The target was a polyhydroxyalkanoic acid system family protein from Pseudomonadota.

Target sequence: MPSIDIRRKHHHSLKEAKAAVKKTATAIGNKFGIESEWDGDTLHFERPGAHGRIHVTDKEVRVTAELGFLLGALKPMIEKEIQTHLDKGLA

Starting nanobody, numbered sequentially rather than by an antibody scheme: QLQLVESGGGLVQAGGSLRLSCTASGSYVFMGWFRQGPGKEREFVAVIFIRSGLTYYVDSVKGRFTISRDNAKNTLYLQMNSLKSEDTAVYYCAADFLWRKHKEYWGKGTRVTVSS

Folding the sequences together gives this model.
């Protein structure tokens, strides 16, 4: 299964980082039909063909996901979208 | 039962144009085109996200191919212009359906041959 593992260090508070992650998850979710739900400091997302999580600390955000075959073919686009939104949101 | 039916393939000279069609009903997140050339693995060509209308293309076809969808006719199109011999392949329509236990659906393919 194609997989994503993206890390981004940041200098924000945990609260600020979670807000940026929520914005990123909303933007990506709208594009790819993915819904998400928080469990503590981890944002979980699930749909047929993709599942994963975004773990947030006061120093780092880590996105991990497993993609099915069809969404896996879009992995470079999904990674670029994630990186772009995280870089902007965690600036 | 959801079914994907491609059409529009054929023989065309390099530099020519061809339009592929794929009829599919149902609710889905995106539809796309993939292709498999002789002795090669199936590769991504283009995708359109149905609700947003956003499109993405593999670099080798940008500026030459256009993906679109007619929602009223439940038909996906791939307009292929400035065709090259390297575009020779069987072209497959694919869809990611949101419901009915979300399975990847593929058409049987339509052959495109670009002669020099």
């Amino acid at each position: 299964m194609p997989s994503i593992d993206i890390r981004r260090k940041h200098h924000h508070s945990l609260k600020e980082a979670k807000a940026a992650v929520k914005k990123t998850a909303t933007a990506i979710g709208n594009k790819f039909g993915i819904e998400s739900e928080w469990d503590g400091d981890t944002l979980h997302f699930e749909r047929p063909g993709a599942h994963g999580r975004i773990h947030v600390t006061d120093k780092e955000v880590r996105v991990t996901a497993e993609l099915g075959f069809l969404l896996g073919a879009l992995k470079p686009m999904i990674e670029k979208e994630i990186q772009t939104h995280l870089d902007k949101g965690l600036a | 039962q959801l079914q994907l039916v491609e059409s529009g393939g054929g023989l065309v000279q390099a530099g020519g144009s061809l339009r592929l069609s794929c009829t599919a009903s149902g609710s889905y997140v995106f539809m796309g085109w993939f292709r498999q050339g002789p002795g090669k693995e199936r590769e991504f060509v283009a995708v359109i996200f149905i609700r947003s209308g956003l499109t993405y293309y593999v670099d080798s076809v940008k500026g030459r191919f256009t993906i679109s969808r007619d929602n009223a006719k439940n038909t996906l199109y791939l307009q292929m212009n400035s065709l090259k011999s390297e575009d020779t392949a069987v072209y497959y329509c694919a869809a990611d359906f949101l419901w009915r236990k979300h399975k990847e659906y593929w058409g049987k393919g339509t052959r495109v041959t670009v002669s020099s």

All structures and binding outcomes here are in silico predictions, not measurements.

The first mutant, Asp96Ser in the binder's CDR3, was predicted to bind worse than the starting design. It replaced a negative charge with a small hydroxyl group. Neither sequence could be placed reliably on the target, so no contacts explained the difference, and the start remained the working design.

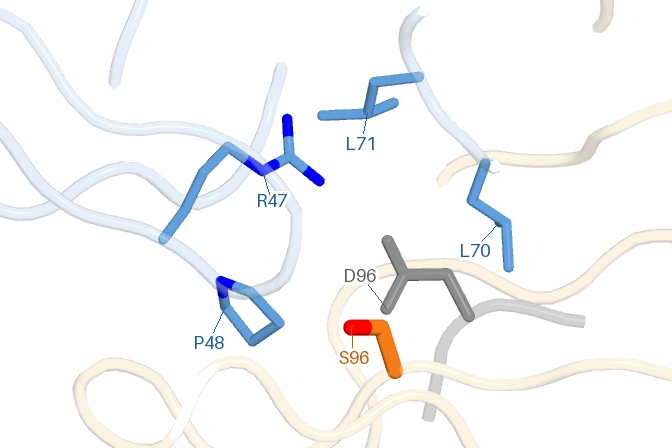
Asp96Ser, with the old side chain in gray, the new one in orange, and target residues Arg47, Pro48, Leu70 and Leu71 in blue. In every panel, a dashed line is a polar contact in that particular model; the text counts only contacts that most of the models share.

Ser52Thr, in CDR2, was predicted to be neutral. Threonine retained the hydroxyl and added a methyl group, but with the binding mode still unresolved, this said little about the position. Ser52 stayed.

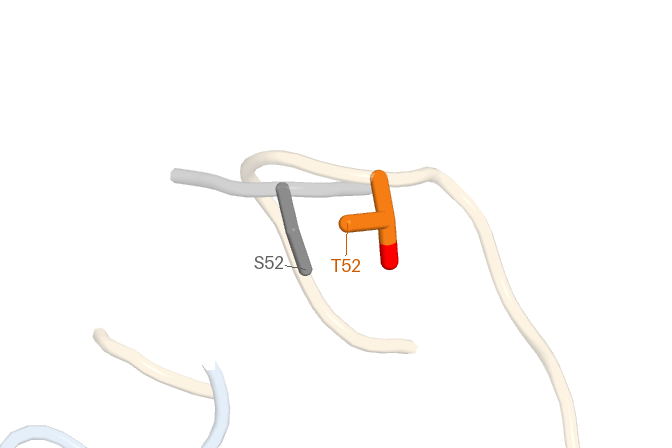
Ser52Thr, with no target residue near enough to be drawn.

Phe30Thr, in CDR1, was predicted to boost binding. The previously unsettled nanobody now took up a defined position, with Thr30 hydrogen bonding to target Arg47 and resting against target Leu70. Threonine probably suited this spot because it offered a hydroxyl to the charged neighbour and a methyl group to the nonpolar one, whereas the bulky phenyl ring had no polar group. This mutant became the working design.

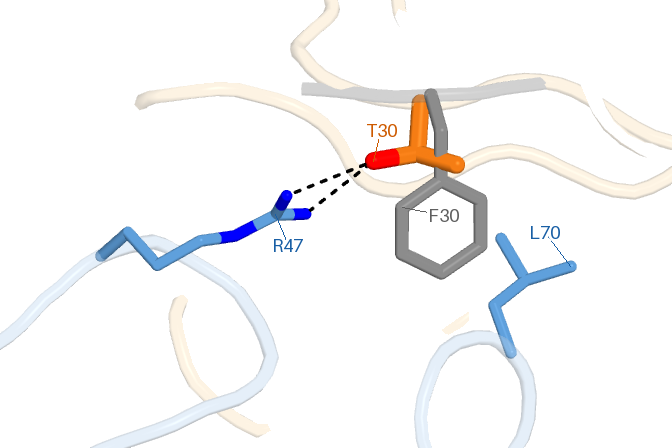
Phe30Thr beside target Arg47 and Leu70, with the old binder laid onto the new pose.

Asp96Val was predicted to be strongly deleterious. In the working design, Asp96 formed a salt bridge with target Arg47 and lay against target Pro48 and Leu70. With valine, the complex no longer had a dependable arrangement. Since serine had also done worse here, the position seemed to favor aspartate's charge or shape, and Asp96 was retained.

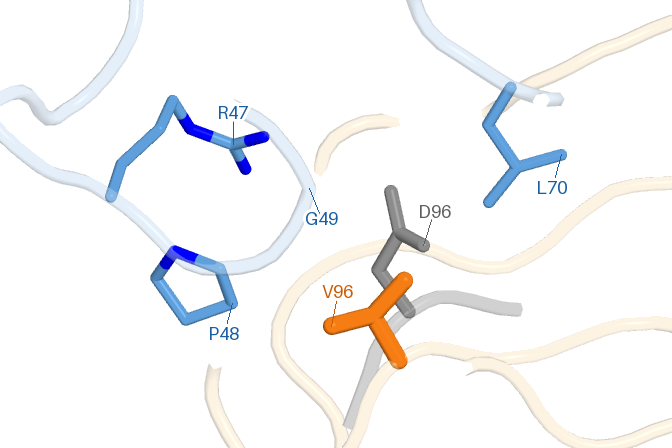
Asp96Val with target Arg47, Pro48, Gly49 and Leu70.

His102Trp, further along CDR3, left predicted binding about the same. Histidine had only grazed target Met1 and His51, while tryptophan spread over both and reached target Gly49, Glu66, Leu67 and Gly68. Covering more surface brought no evident advantage here, and the edit was not kept.

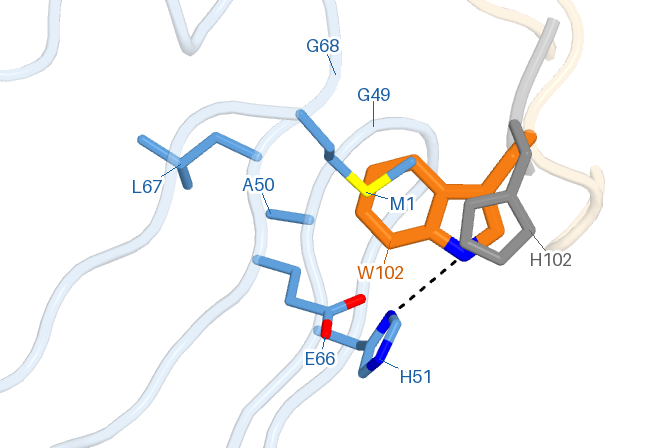
His102Trp among target Met1, Gly49 to His51, and Glu66 to Gly68.

The Glu104Thr mutant was predicted to bind about as well as the working design. Glu104 had touched target Gly68 and Phe69 and hydrogen bonded to the Phe69 backbone, whereas threonine met target Leu70 instead. Binder Asp96 also lost its salt bridge to target Arg47. The new nonpolar contact may have offset these losses, or the salt bridge may have been only part of Asp96's value. Glu104 stayed.

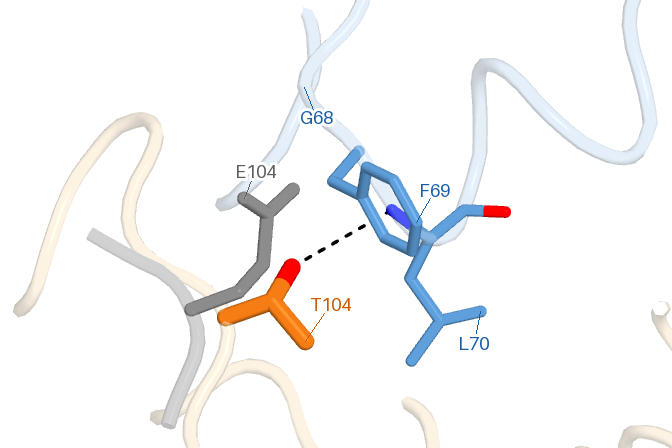
Glu104Thr next to target Gly68, Phe69 and Leu70.

Val29Ile, in CDR1, was predicted to have a neutral effect. Both side chains leaned on target Arg47 and Pro48, so the extra carbon found no new partner, and binder Asp96 slipped out of contact with target Leu70. Either branched hydrophobic residue appeared adequate, and the working design kept valine.

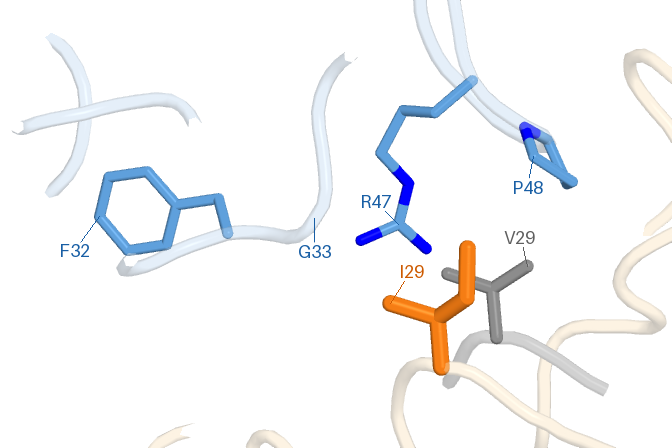
Val29Ile with target Phe32, Gly33, Arg47 and Pro48.

Phe49Tyr, in CDR2, was predicted to diminish binding sharply. Phe49 had nestled against Phe32, Leu71 and Leu74, a hydrophobic cluster on the target's helices, and the mutant could not be placed with any certainty. Tyrosine differs only by a hydroxyl, which probably lacked either room or a hydrogen bond partner in this oily site. The edit was dropped.

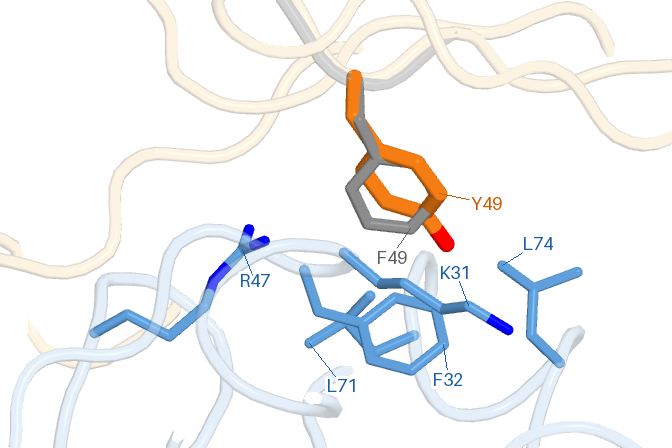
Phe49Tyr laid onto the earlier design's pose, with target Lys31, Phe32, Arg47, Leu71 and Leu74.

Ala94Trp, at the base of CDR3, was predicted to be deleterious. Alanine's methyl group had sat against target Leu70, and with tryptophan the binding mode became uncertain. A large indole likely did not fit where the two proteins approached so closely, so Ala94 remained.

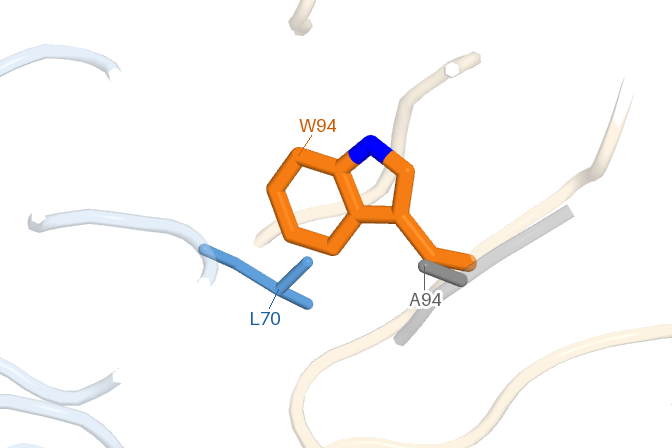
Ala94Trp beside target Leu70.

The CDR2 mutant Leu54Tyr was predicted to bind better. Leucine had reached only target Lys31, while tyrosine also met target Phe32 and Met77, and binder Ser52 gained a packing contact with Lys31. The longer, flat side chain plausibly extended the binder's coverage of the hydrophobic helical surface. The edit joined Phe30Thr in the working design.

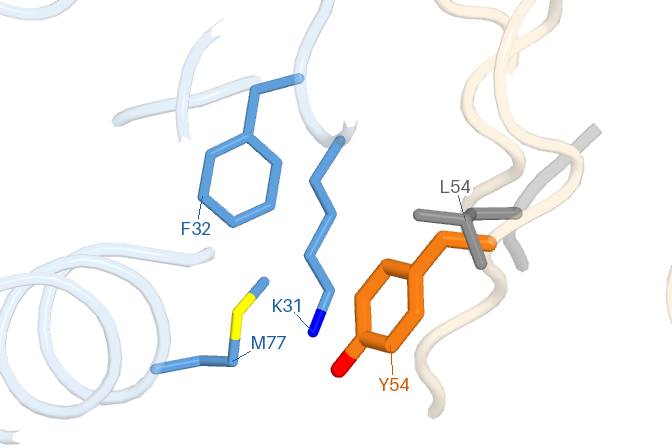
Leu54Tyr with target Lys31, Phe32 and Met77.

With Ser52Tyr, the nanobody was predicted to bind much worse. Serine had tucked against target Lys31 and hydrogen bonded to its backbone. Tyrosine gave up both interactions for a contact with target Asn30, and binder Tyr54 came away from target Phe32. The ring was probably too large to hold a hydroxyl close to that backbone, and the edit was discarded.

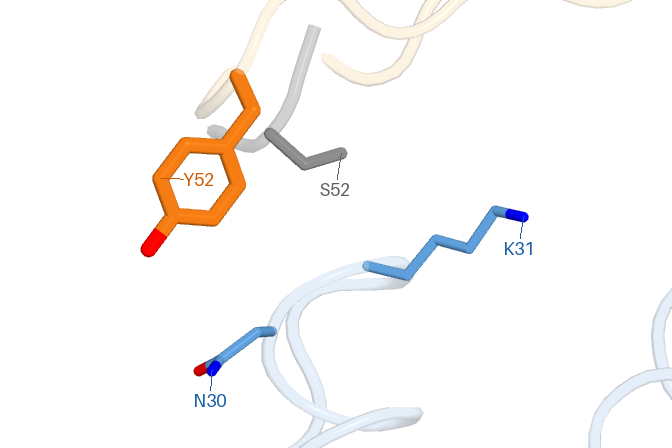
Ser52Tyr near target Asn30 and Lys31.

Ser52Asn was predicted to diminish binding. Asparagine preserved the hydrogen bond to the backbone of target Lys31 but lost serine's packing against that residue, and binder Tyr54 again parted from target Phe32. The hydrogen bond alone thus seemed insufficient, with a compact side chain apparently needed to let the loop sit close. The working design kept Ser52.

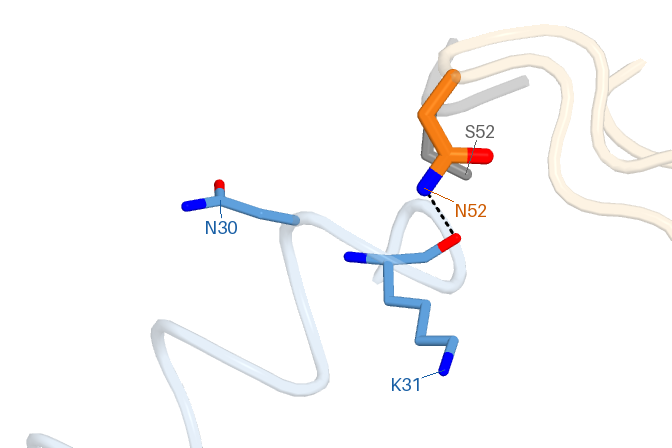
Ser52Asn near target Asn30 and Lys31.

Val47Leu, just before CDR2, was predicted to be highly deleterious. Both residues contacted target Leu70 and Leu74, but binder Ser52 lost its packing against target Lys31, and binder Tyr54 lost target Phe32. The longer leucine may have nudged CDR2 off the helices, turning a conservative substitution into a costly one. Val47 was retained.

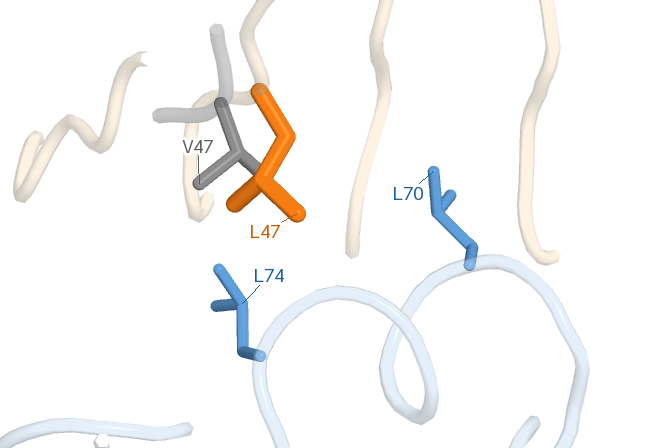
Val47Leu with target Leu70 and Leu74.

Met31Ile, at the end of the binder's CDR1, was predicted to be strongly beneficial. Neither side chain made a consistent contact with the target, so the contacts did not explain the gain. This position usually points into a nanobody's core, where a stiffer, branched residue might have steadied neighbouring Thr30, though that was conjecture. The working design now carried Phe30Thr, Met31Ile and Leu54Tyr.

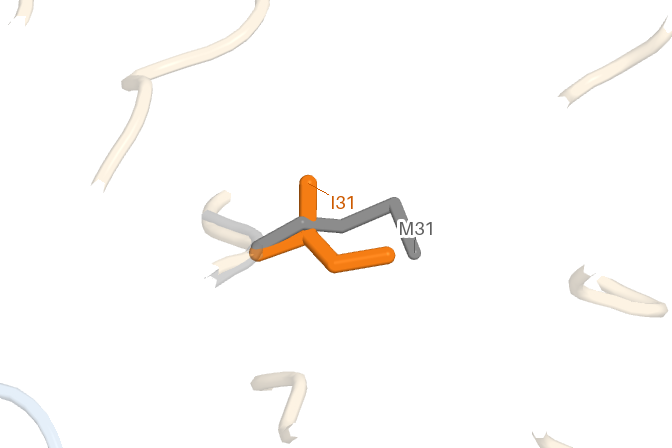
Met31Ile, with no target residue close enough to appear.

The Tyr54Ala mutant was predicted to bind worse. Tyrosine lay against target Lys31 and Phe32 in the working design, whereas alanine merely brushed Lys31. Binder Tyr56 picked up target Phe32 but let go of target Leu74. Together with the earlier comparison against leucine, this suggested that position 54 needed enough reach to cover Phe32 itself, and tyrosine stayed.

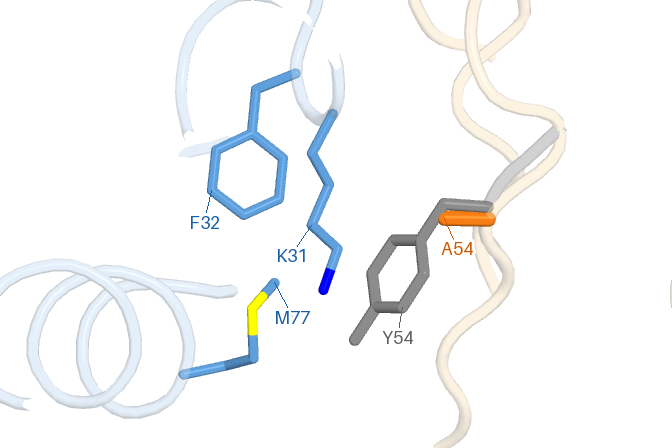
Tyr54Ala with target Lys31, Phe32 and Met77.

Phe49Met was predicted to be deleterious. Methionine maintained the contacts with target Phe32 and Leu71 but not Leu74, and a new contact between binder Phe34 and target Phe69 did not make up the difference. As both a more polar ring and a flexible nonpolar chain had fared worse, the site appeared to favor phenylalanine's combination of shape and hydrophobicity. Phe49 was kept.

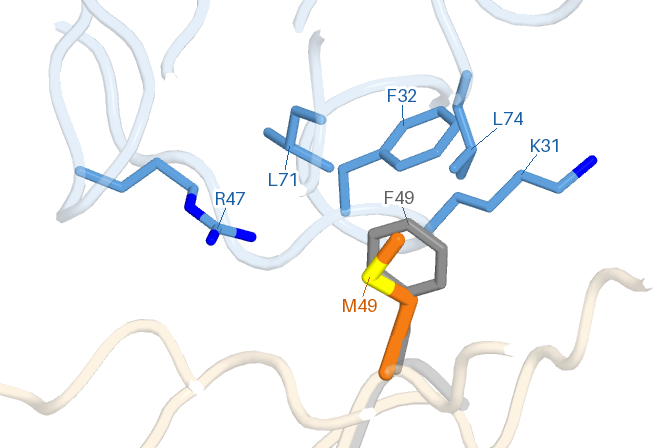
Phe49Met among target Lys31, Phe32, Arg47, Leu71 and Leu74.

Phe97Ser, in CDR3, was predicted to diminish binding. Both residues only skimmed target Pro48, and binder Phe34 gained a contact with target Phe69, so the contacts offered no clear reason. The ring may have supported the shape of its own loop. The edit was not adopted.

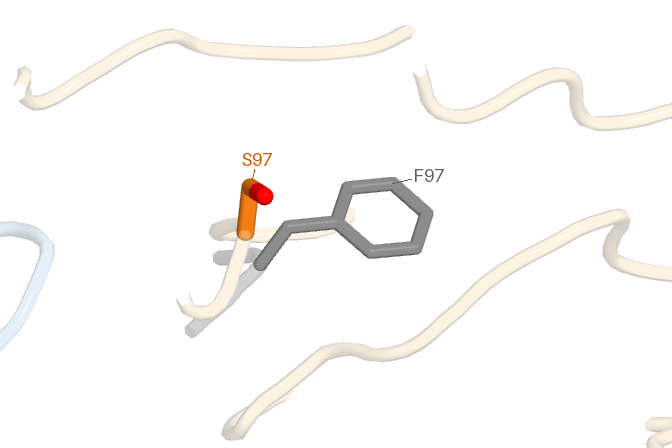
Phe97Ser, with no target residue within drawing range.

The best design overall combined Phe30Thr, Met31Ile and Leu54Tyr. It was predicted to bind far better than the starting nanobody, and its interface was modelled with confidence.

Final sequence: QLQLVESGGGLVQAGGSLRLSCTASGSYVTIGWFRQGPGKEREFVAVIFIRSGYTYYVDSVKGRFTISRDNAKNTLYLQMNSLKSEDTAVYYCAADFLWRKHKEYWGKGTRVTVSS

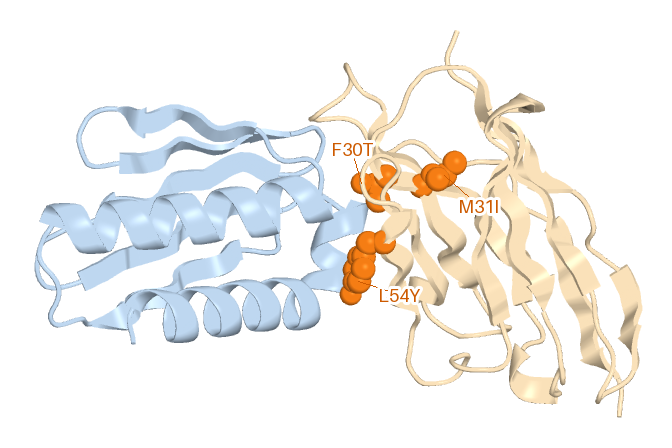
The whole final complex, with the target in pale blue, the binder in pale orange, and the side chains changed by Phe30Thr, Met31Ile and Leu54Tyr as orange spheres.

Against this target, the predictions favored closely fitted hydrophobic side chains over the helices. Binder Phe49 met target Phe32, Leu71 and Leu74, and a long aromatic residue at binder position 54 covered target Lys31 and Phe32. Compact residues suited the tight spots: Val47 against target Leu74, Ala94 by target Phe69, and Ser52 with its hydroxyl at the backbone of target Lys31. Binder Phe34, Phe44, Tyr56 and Trp106 completed this surface but were never varied.

Beside the helices, the predictions favored polar partners for target Arg47, namely threonine at binder position 30 and aspartate at 96, while the untested binder Lys101 paired with target Glu46. They also preferred isoleucine at binder position 31 and phenylalanine at 97, despite little or no direct contact, and were indifferent to the edits tried at 29, 102 and 104. The changes to avoid, on these predictions, were added bulk at 47, 52 or 94, a hydroxyl or a flexible chain at 49, a small side chain at 54 or 97, and the loss of aspartate at 96.